The target is a thioredoxin-like fold domain-containing protein from Methanosarcinales.

Target sequence: MKHEIEIFTSGCYLCREAVEIVEKAKCSECTLTEYNLAEKCESEICLAKAKKYGIKAMPTIVVDGRIAIEGKPTVEKVKKVLGM

Starting nanobody, numbered sequentially along the chain: QVQLVESGGGLVQAGGSLRLSCAASGRIFRFLAMGWFRQAQGKEREFVATIFLIVDETYYTNSVKGRFTISRDDATNTVYLQMNSLKPEDTAIYYCAATYYSSSLLYDLAEEYQYWGQGTQVTVSS

The two are predicted to dock like this:
Amino acid sequence: MKHEIEIFTSGCYLCREAVEIVEKAKCSECTLTEYNLAEKCESEICLAKAKKYGIKAMPTIVVDGRIAIEGKPTVEKVKKVLGM
Amino acid sequence: QVQLVESGGGLVQAGGSLRLSCAASGRIFRFLAMGWFRQAQGKEREFVATIFLIVDETYYTNSVKGRFTISRDDATNTVYLQMNSLKPEDTAIYYCAATYYSSSLLYDLAEEYQYWGQGTQVTVSS
């Protein structure tokens, strides 16, 4: 199953752990994009997406355009939201 | 190295207004939320207001709704609390708080905030 996974981070250590967990747990066909809101994105796309999704927690994992996990995930939770 | 510095406290008569400021320095990246708590003598610290800086959403404790307004200026890394129609029961030390992280929407819990200022005294006389 192919999913588009977006992860919103603030550069904190818990955010870095979240990226590693999602990388470990995701499907091989899935894509993962990190939007680090601590760093200026060249096109301002990171902030625009965060506002569009209504991000109020860091880290936040968005799957196929919908908030799926707020806060640091577990491998089990990531697999569950991806239908694995 | 993050430091939060409150200012704008003081003595004011009931019905008056004050504007508190909280300037943040030393931050490396954007805060998720900044807010205000207060502690009256002999009482527990209580939530006053918070702003989620990405979505620009604000939340207030019931006793201050309609009287207090939280706002921000990202250019100066500063959050404000405009306090109108002040009452003697608003007398307290007001603390600024900020966090990069929250795994919940429990914005009214002090333990959700990583950084704290030293506080500024607000005294409302009758």
């Amino acid at each position: 199953m192919k999913h588009e996974i977006e992860i919103f981070t603030s550069g904190c250590y818990l955010c870095r752990e979240a990226v590693e967990i999602v990388e470990k747990a995701k499907c091989s066909e899935c894509t993962l994009t990190e939007y680090n809101l601590a760093e200026k994105c060249e096109s301002e796309i990171c902030l625009a997406k965060a506002k569009k999704y209504g991000i109020k927690a860091m880290p936040t994992i968005v799957v196929d355009g919908r908030i799926a996990i707020e806060g640091k995930p577990t491998v089990e939770k990531v697999k569950k939201v991806l239908g694995m | 190295q993050v430091q939060l510095v409150e200012s704008g406290g003081g003595l004011v008569q009931a019905g008056g207004s004050l504007r508190l400021s909280c300037a943040a320095s030393g931050r490396i990246f954007r805060f998720l939320a900044m807010g205000w708590f207060r502690q009256a003598q002999g009482k527990e610290r209580e939530f006053v207001a918070t702003i989620f800086l990405i979505v620009d959403e604000t939340y207030y404790t019931n006793s201050v709704k309609g009287r207090f307004t939280i706002s921000r200026d990202d250019a100066t890394n500063t959050v404000y609390l405009q306090m109108n129609s002040l009452k003697p029961e608003d007398t307290a030390i007001y603390y600024c708080a900020a966090t990069y992280y929250s795994s919940s929407l429990l914005y009214d819990l002090a333990e959700e905030y990583q950084y704290w200022g030293q506080g500024t005294q607000v005294t409302v006389s009758s």

All structures and changes in binding come from a computational model's assessment of each variant, not from measurement.

## Mutant 1: R30T and V55Y

Together, the binder mutations R30T and V55Y are predicted to diminish binding. In the starting design, Arg30 in CDR1 rests against target Leu47, and Val55 in CDR2 against target Gly54 and Lys56. The mutant cannot be placed reliably, so neither the shorter threonine nor the bulkier tyrosine can be singled out. Both are dropped.

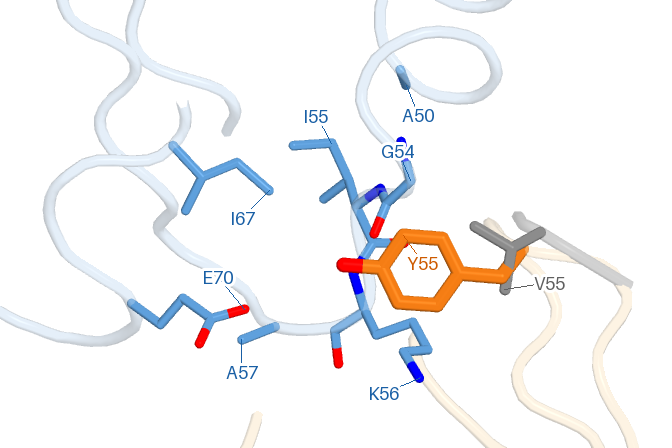
V55Y is overlaid on the earlier pose near target Gly54, Ile55 and Lys56, with the old side chain gray, the new one orange and target residues blue. Only one of the repeated predictions is pictured each time, with dashes for its possible hydrogen bonds; the text goes by what most predictions agree on, which may be fewer bonds.

## Mutant 2: Y101F

Y101F leaves predicted binding about the same. Tyr101 in CDR3 lies against target Leu14 and Met58, and phenylalanine keeps these contacts while also touching Cys12. The ring appears to serve this nonpolar patch without needing a hydroxyl. The starting design remains the best so far.

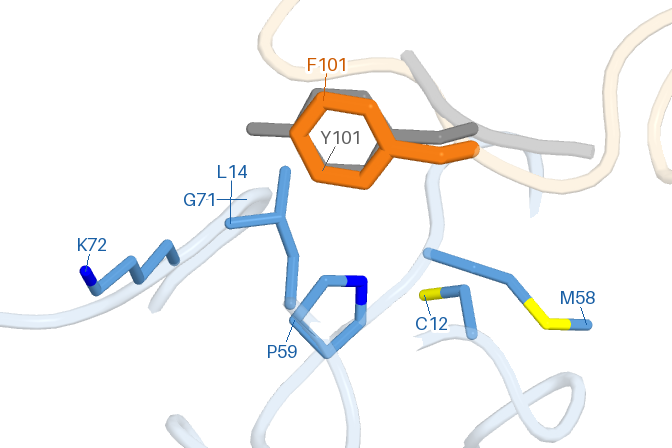
Y101F is shown with target Cys12, Leu14 and Met58.

## Mutant 3: L32R

With L32R, the nanobody is less likely to bind, by the model. Leu32 in CDR1 sits against target Lys56, Ala57 and Met58, whereas the mutant has no dependable pose. A long, positive side chain may fit poorly beside a lysine and nonpolar neighbors. Leucine stays.

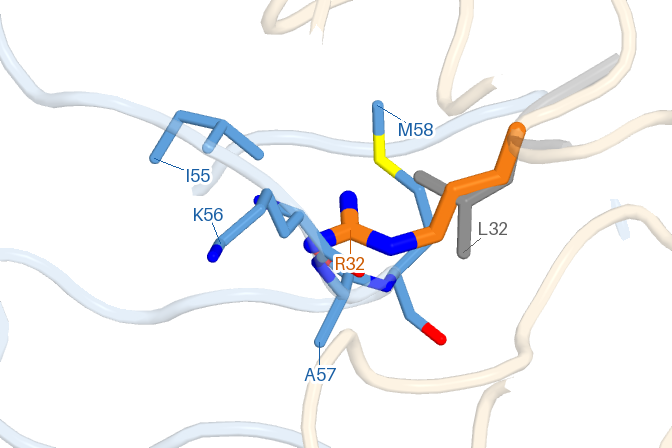
L32R is overlaid on the earlier pose beside target Lys56, Ala57 and Met58.

## Mutant 4: Y100N

Y100N is predicted to boost binding. Tyr100 in CDR3 only grazes target Ser10 and Met58, while asparagine settles against Ser10 and forms hydrogen bonds with it. Elsewhere, binder Phe29 gains a backbone hydrogen bond with target Ala38, and binder Ile54 reaches target Ile55. A compact polar residue may let the binder seat more closely. This becomes the best design so far.

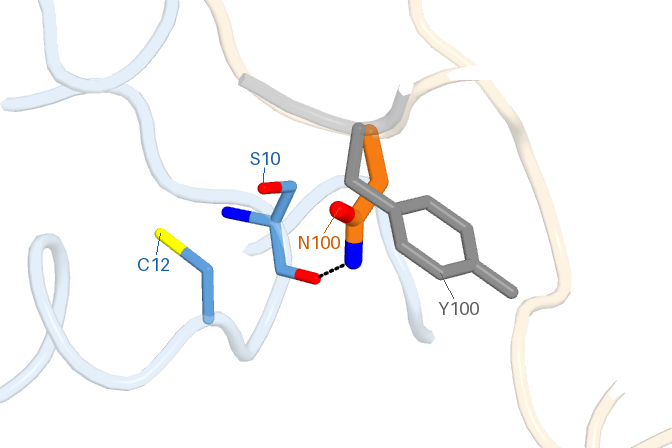
Y100N is shown with target Ser10 and Cys12.

## Mutant 5: L105D

Predicted binding is essentially unchanged by L105D. Leu105 in CDR3 touches target Lys56 and Ala57, and aspartate makes no lasting contact, despite the nearby positive charge. The leucine seems to contribute little, but is retained.

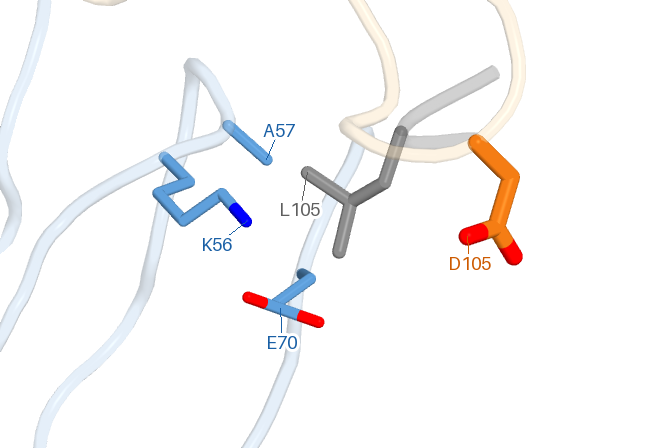
L105D is shown with target Lys56, Ala57 and Glu70.

## Mutant 6: E57K

The model rates the E57K mutant less likely to bind. Glu57 in CDR2 forms a salt bridge with target Lys56, and the mutant's placement is uncertain. Reversing the charge presumably replaces attraction with repulsion, so glutamate is kept.

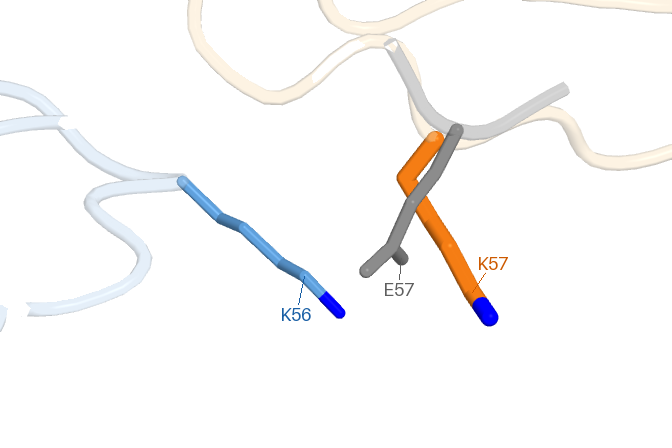
E57K is shown with target Lys56.

## Mutant 7: S102N

S102N makes little difference to predicted binding. Ser102 in CDR3 hydrogen-bonds through its backbone to that of target Met58. Asparagine preserves this link, touches target Ala57 and adds hydrogen bonds to the backbone of target Lys56 and Met58, while binder Leu105 loses contact with Lys56. The added bonds bring no net gain, and serine stays.

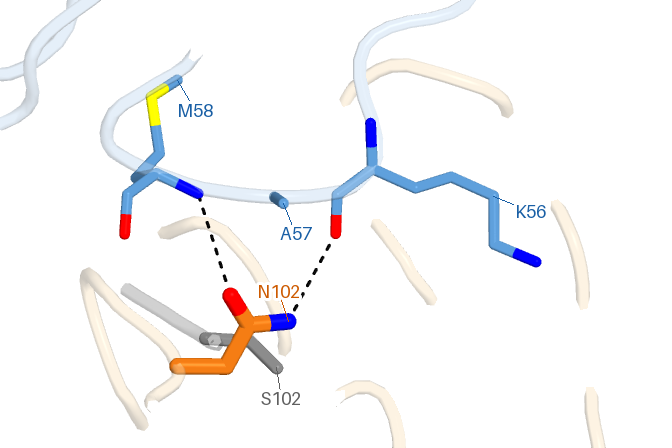
S102N is shown with target Lys56, Ala57 and Met58.

## Mutant 8: I54L and Y101R

Combining I54L and Y101R is predicted to diminish binding sharply. Ile54 in CDR2 nestles among target Leu37, Ala50, Lys51 and Ile55, and binder Tyr101 covers target Cys12, Leu14 and Met58. No reliable pose emerges once the first patch meets a differently branched side chain and the second a charged one. Either change could contribute, and neither is kept.

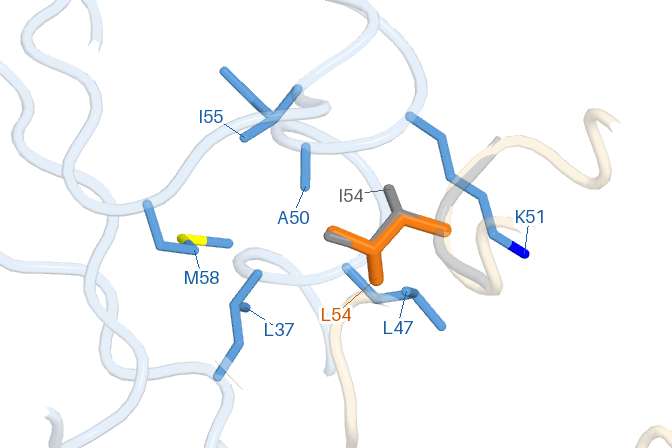
I54L is shown with target Leu37, Ala50, Lys51 and Ile55.

## Mutant 9: F29V and L32F

A mutant carrying F29V and L32F is much less likely to bind, by the model. Phe29 in CDR1 lies along target Ala38, Glu39 and Lys40, and binder Leu32 meets target Lys56, Ala57 and Met58. The mutant cannot be positioned with confidence. Lost surface at 29, crowding at 32 or both may be responsible, and the pair is discarded.

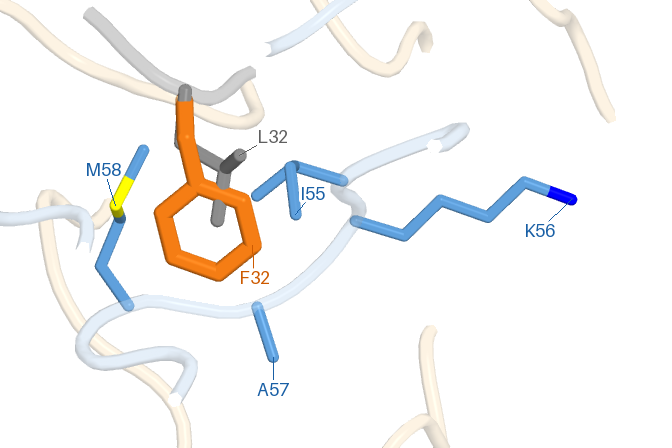
L32F is shown with target Lys56, Ala57 and Met58.

## Mutant 10: F29Y and F52W

F29Y and F52W together boost predicted binding. Binder Tyr29 keeps the phenylalanine's contacts with target Ala38, Glu39 and Lys40 and adds a hydrogen bond to Glu44, as its hydroxyl allows. Trp52 in CDR2 lies against target Lys56, as Phe52 did, but offers a broader ring. Binder Arg27 gains a hydrogen bond to the backbone of target Gly11, and binder Tyr59 loses its bond to target Lys56. The credit cannot be divided, and both mutations enter the best design so far.

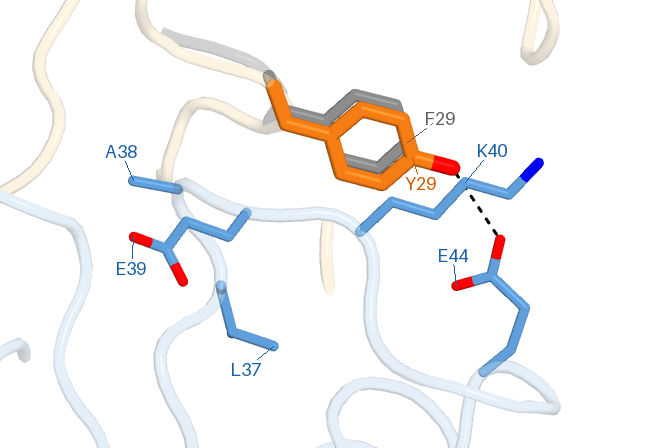
F29Y is shown with target Ala38, Glu39, Lys40 and Glu44.

## Mutant 11: L32Y

L32Y is predicted to diminish binding greatly. Binder Leu32 touches target Lys56 and Met58; tyrosine keeps these, adds Ala57 and hydrogen-bonds to the backbone of Lys56 and Ala57. However, binder Arg27 and Arg30 lose their hydrogen bonds to target Gly11 and Leu37, respectively, and binder Ile54 leaves target Lys51. The larger side chain may push its neighbors out of place, consistent with the arginine and phenylalanine mutants here. Leucine is retained.

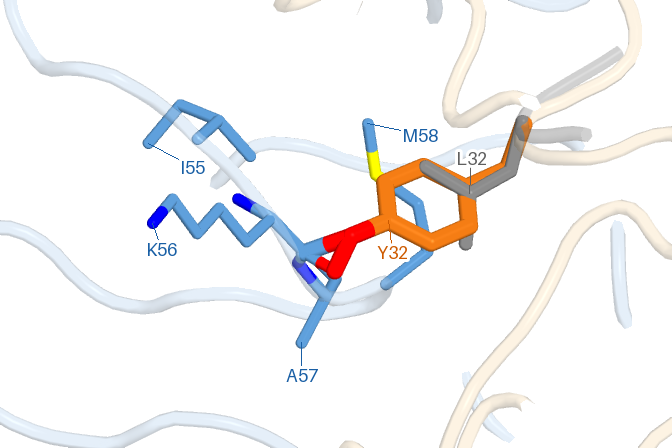
L32Y is shown with target Lys56, Ala57 and Met58.

## Mutant 12: R27W

R27W makes the nanobody far more likely to bind, by the model. Arg27 in CDR1 hydrogen-bonds to the backbone of target Gly11, whereas tryptophan lies across a different patch: target Leu37, Glu39, Lys40, Cys46 and Leu47. The loop's contacts rearrange, with binder Tyr29 moving from target Ala38 and Glu39 to Leu47 and Lys51, and binder Arg30 settling against target Ala38. Burying the indole against the leucines and cysteine plausibly drives the gain. This is now the best design so far.

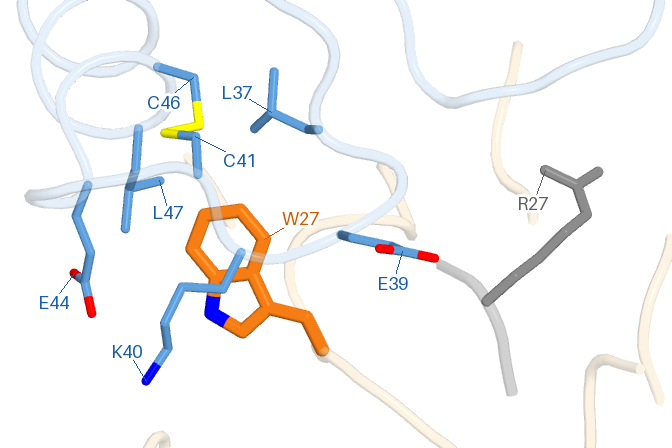
R27W is shown with target Leu37, Glu39, Lys40, Cys46 and Leu47, with the old binder overlaid on the new pose.

## Mutant 13: N100R

A large drop in predicted binding follows N100R. Binder Asn100 hydrogen-bonds to target Ser10 and touches Cys12; arginine still bonds to Ser10 but loses Cys12. Binder Trp27 slips from target Leu37, Glu39 and Lys40 toward Ala38, and binder Tyr29 returns to target Ala38 and Glu39. As with the original tyrosine, a large residue at 100 may hinder the seating of CDR1. Asparagine stays.

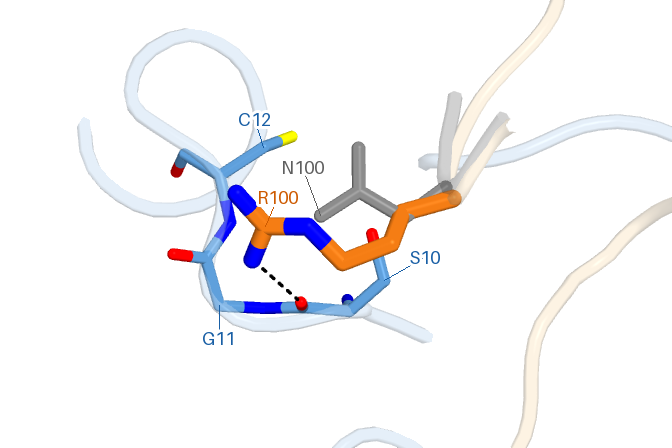
N100R is shown with target Ser10, Gly11 and Cys12.

## Mutant 14: I54L

On its own, I54L is predicted to diminish binding. Binder Ile54 contacts target Ala50, Lys51 and Ile55, and leucine trades Lys51 for Leu37, while binder Tyr29 gains a hydrogen bond to target Lys51. These similar contacts do not clearly explain the loss, though isoleucine's shape may fit better. The mutation is dropped.

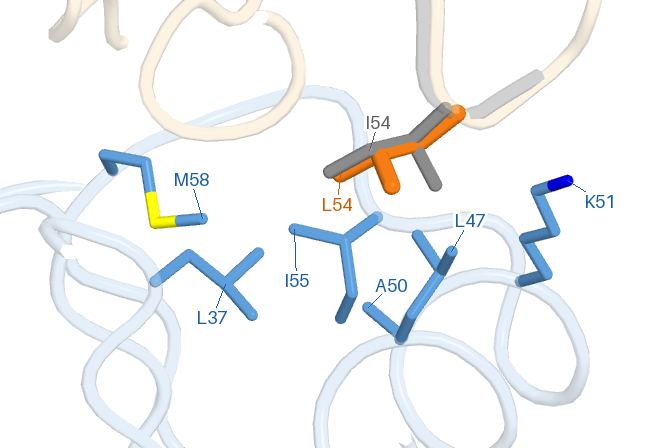
I54L is shown with target Leu37, Ala50, Lys51 and Ile55.

## Mutant 15: R30Y

By the model, R30Y leaves the nanobody less likely to bind. Like binder Arg30, tyrosine touches target Ala38, but the backbone hydrogen bond with target Leu37 disappears. Binder Tyr101 also exchanges target Tyr13 for Pro59, and binder Asn100 leans against target Ser10. The ring may shift CDR1 enough to break the backbone pairing, and arginine is kept.

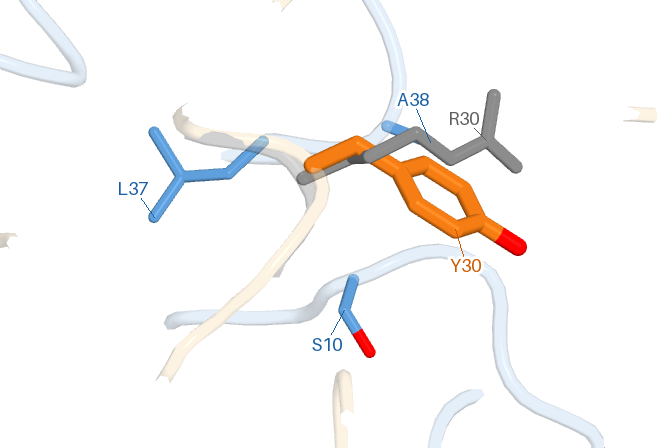
R30Y is shown with target Ser10, Leu37 and Ala38.

## Mutant 16: Y29H

Y29H markedly diminishes predicted binding. Binder Tyr29 spans target Leu47 and Lys51, but histidine reaches only Leu47, and binder Trp27 loses target Cys46. The smaller, more polar ring probably covers this helix less well and gives the tryptophan less support. Tyrosine remains.

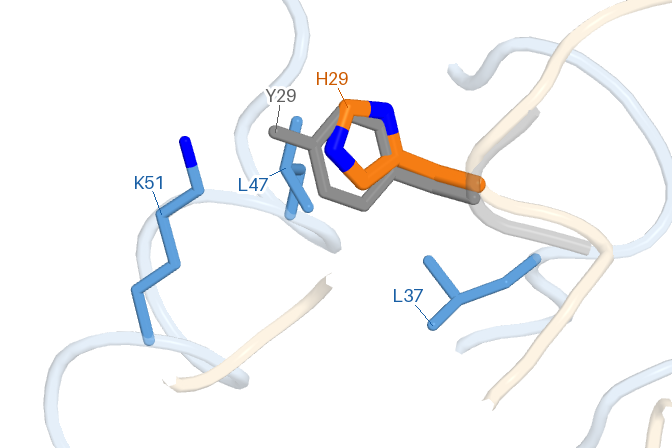
Y29H is shown with target Leu37, Leu47 and Lys51.

## Mutant 17: L105W

The L105W mutant is about as likely to bind as the best design so far, by the model. Binder Leu105 touches target Lys56, while tryptophan finds no consistent partner. Together with the aspartate result, this suggests a peripheral position. Leucine is left in place.

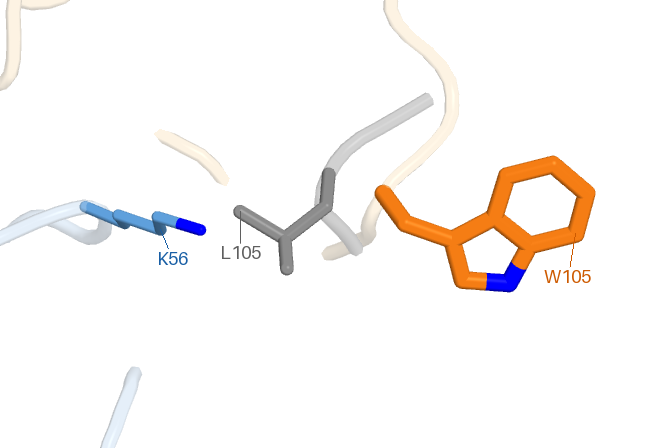
L105W is shown with target Lys56.

## Mutant 18: S102I

S102I is predicted to diminish binding substantially. The backbone hydrogen bond between binder Ser102 and target Met58 is lost, and isoleucine only brushes target Ala57 and Met58. Binder Tyr101 also loses target Tyr13. Since asparagine preserved the bond, isoleucine's branched, nonpolar bulk may be what holds the backbones apart. Serine is retained.

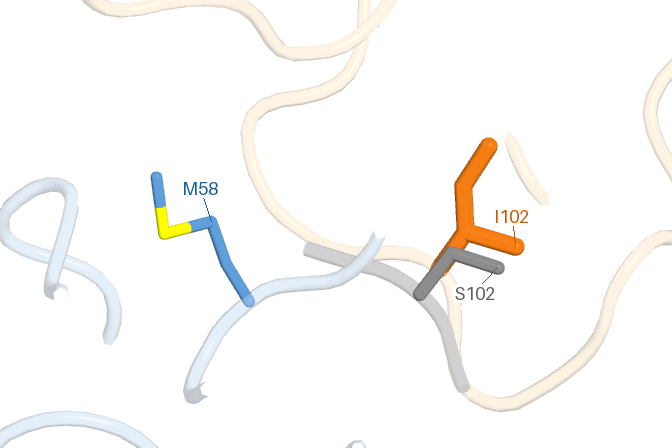
S102I is shown with target Met58.

## The best design overall

The best design is mutant 12, which carries R27W, F29Y, F52W and Y100N. The model is confident of its interface and finds it far more likely to bind than the starting nanobody.

Final sequence: QVQLVESGGGLVQAGGSLRLSCAASGWIYRFLAMGWFRQAQGKEREFVATIWLIVDETYYTNSVKGRFTISRDDATNTVYLQMNSLKPEDTAIYYCAATNYSSSLLYDLAEEYQYWGQGTQVTVSS

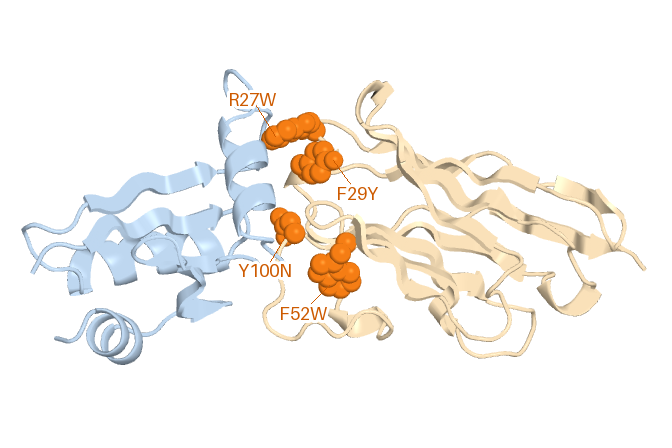
The final complex shows the target in pale blue, the binder in pale orange and the side chains that differ from the start as orange spheres.

## What the predictions favor

In CDR1, the predictions favor large aromatic residues: Trp27 against target Leu37, Cys46 and Leu47, and Tyr29 across target Leu47 and Lys51. Binder Arg30 pairs its backbone with target Leu37, and binder position 32 prefers leucine to anything larger that was tried.

In CDR2, they favor isoleucine at 54, against target Ala50, Lys51 and Ile55, and glutamate at 57 to pair with target Lys56. Binder Trp52 and Val55 flank that lysine, although neither position was varied alone.

In CDR3, the preference is for a compact polar residue at 100 beside target Ser10, tyrosine or phenylalanine at 101 over target Leu14 and Met58, and serine or asparagine at 102 to preserve the backbone bond with Met58. Binder position 105 tolerates very different side chains.

The changes to avoid are positive charge near target Lys56, extra bulk at binder positions 32 and 100, a smaller side chain at 29, tyrosine at 30, leucine at 54 and isoleucine at 102. Added hydrogen bonds do not reliably boost predicted binding, particularly when neighboring contacts are lost.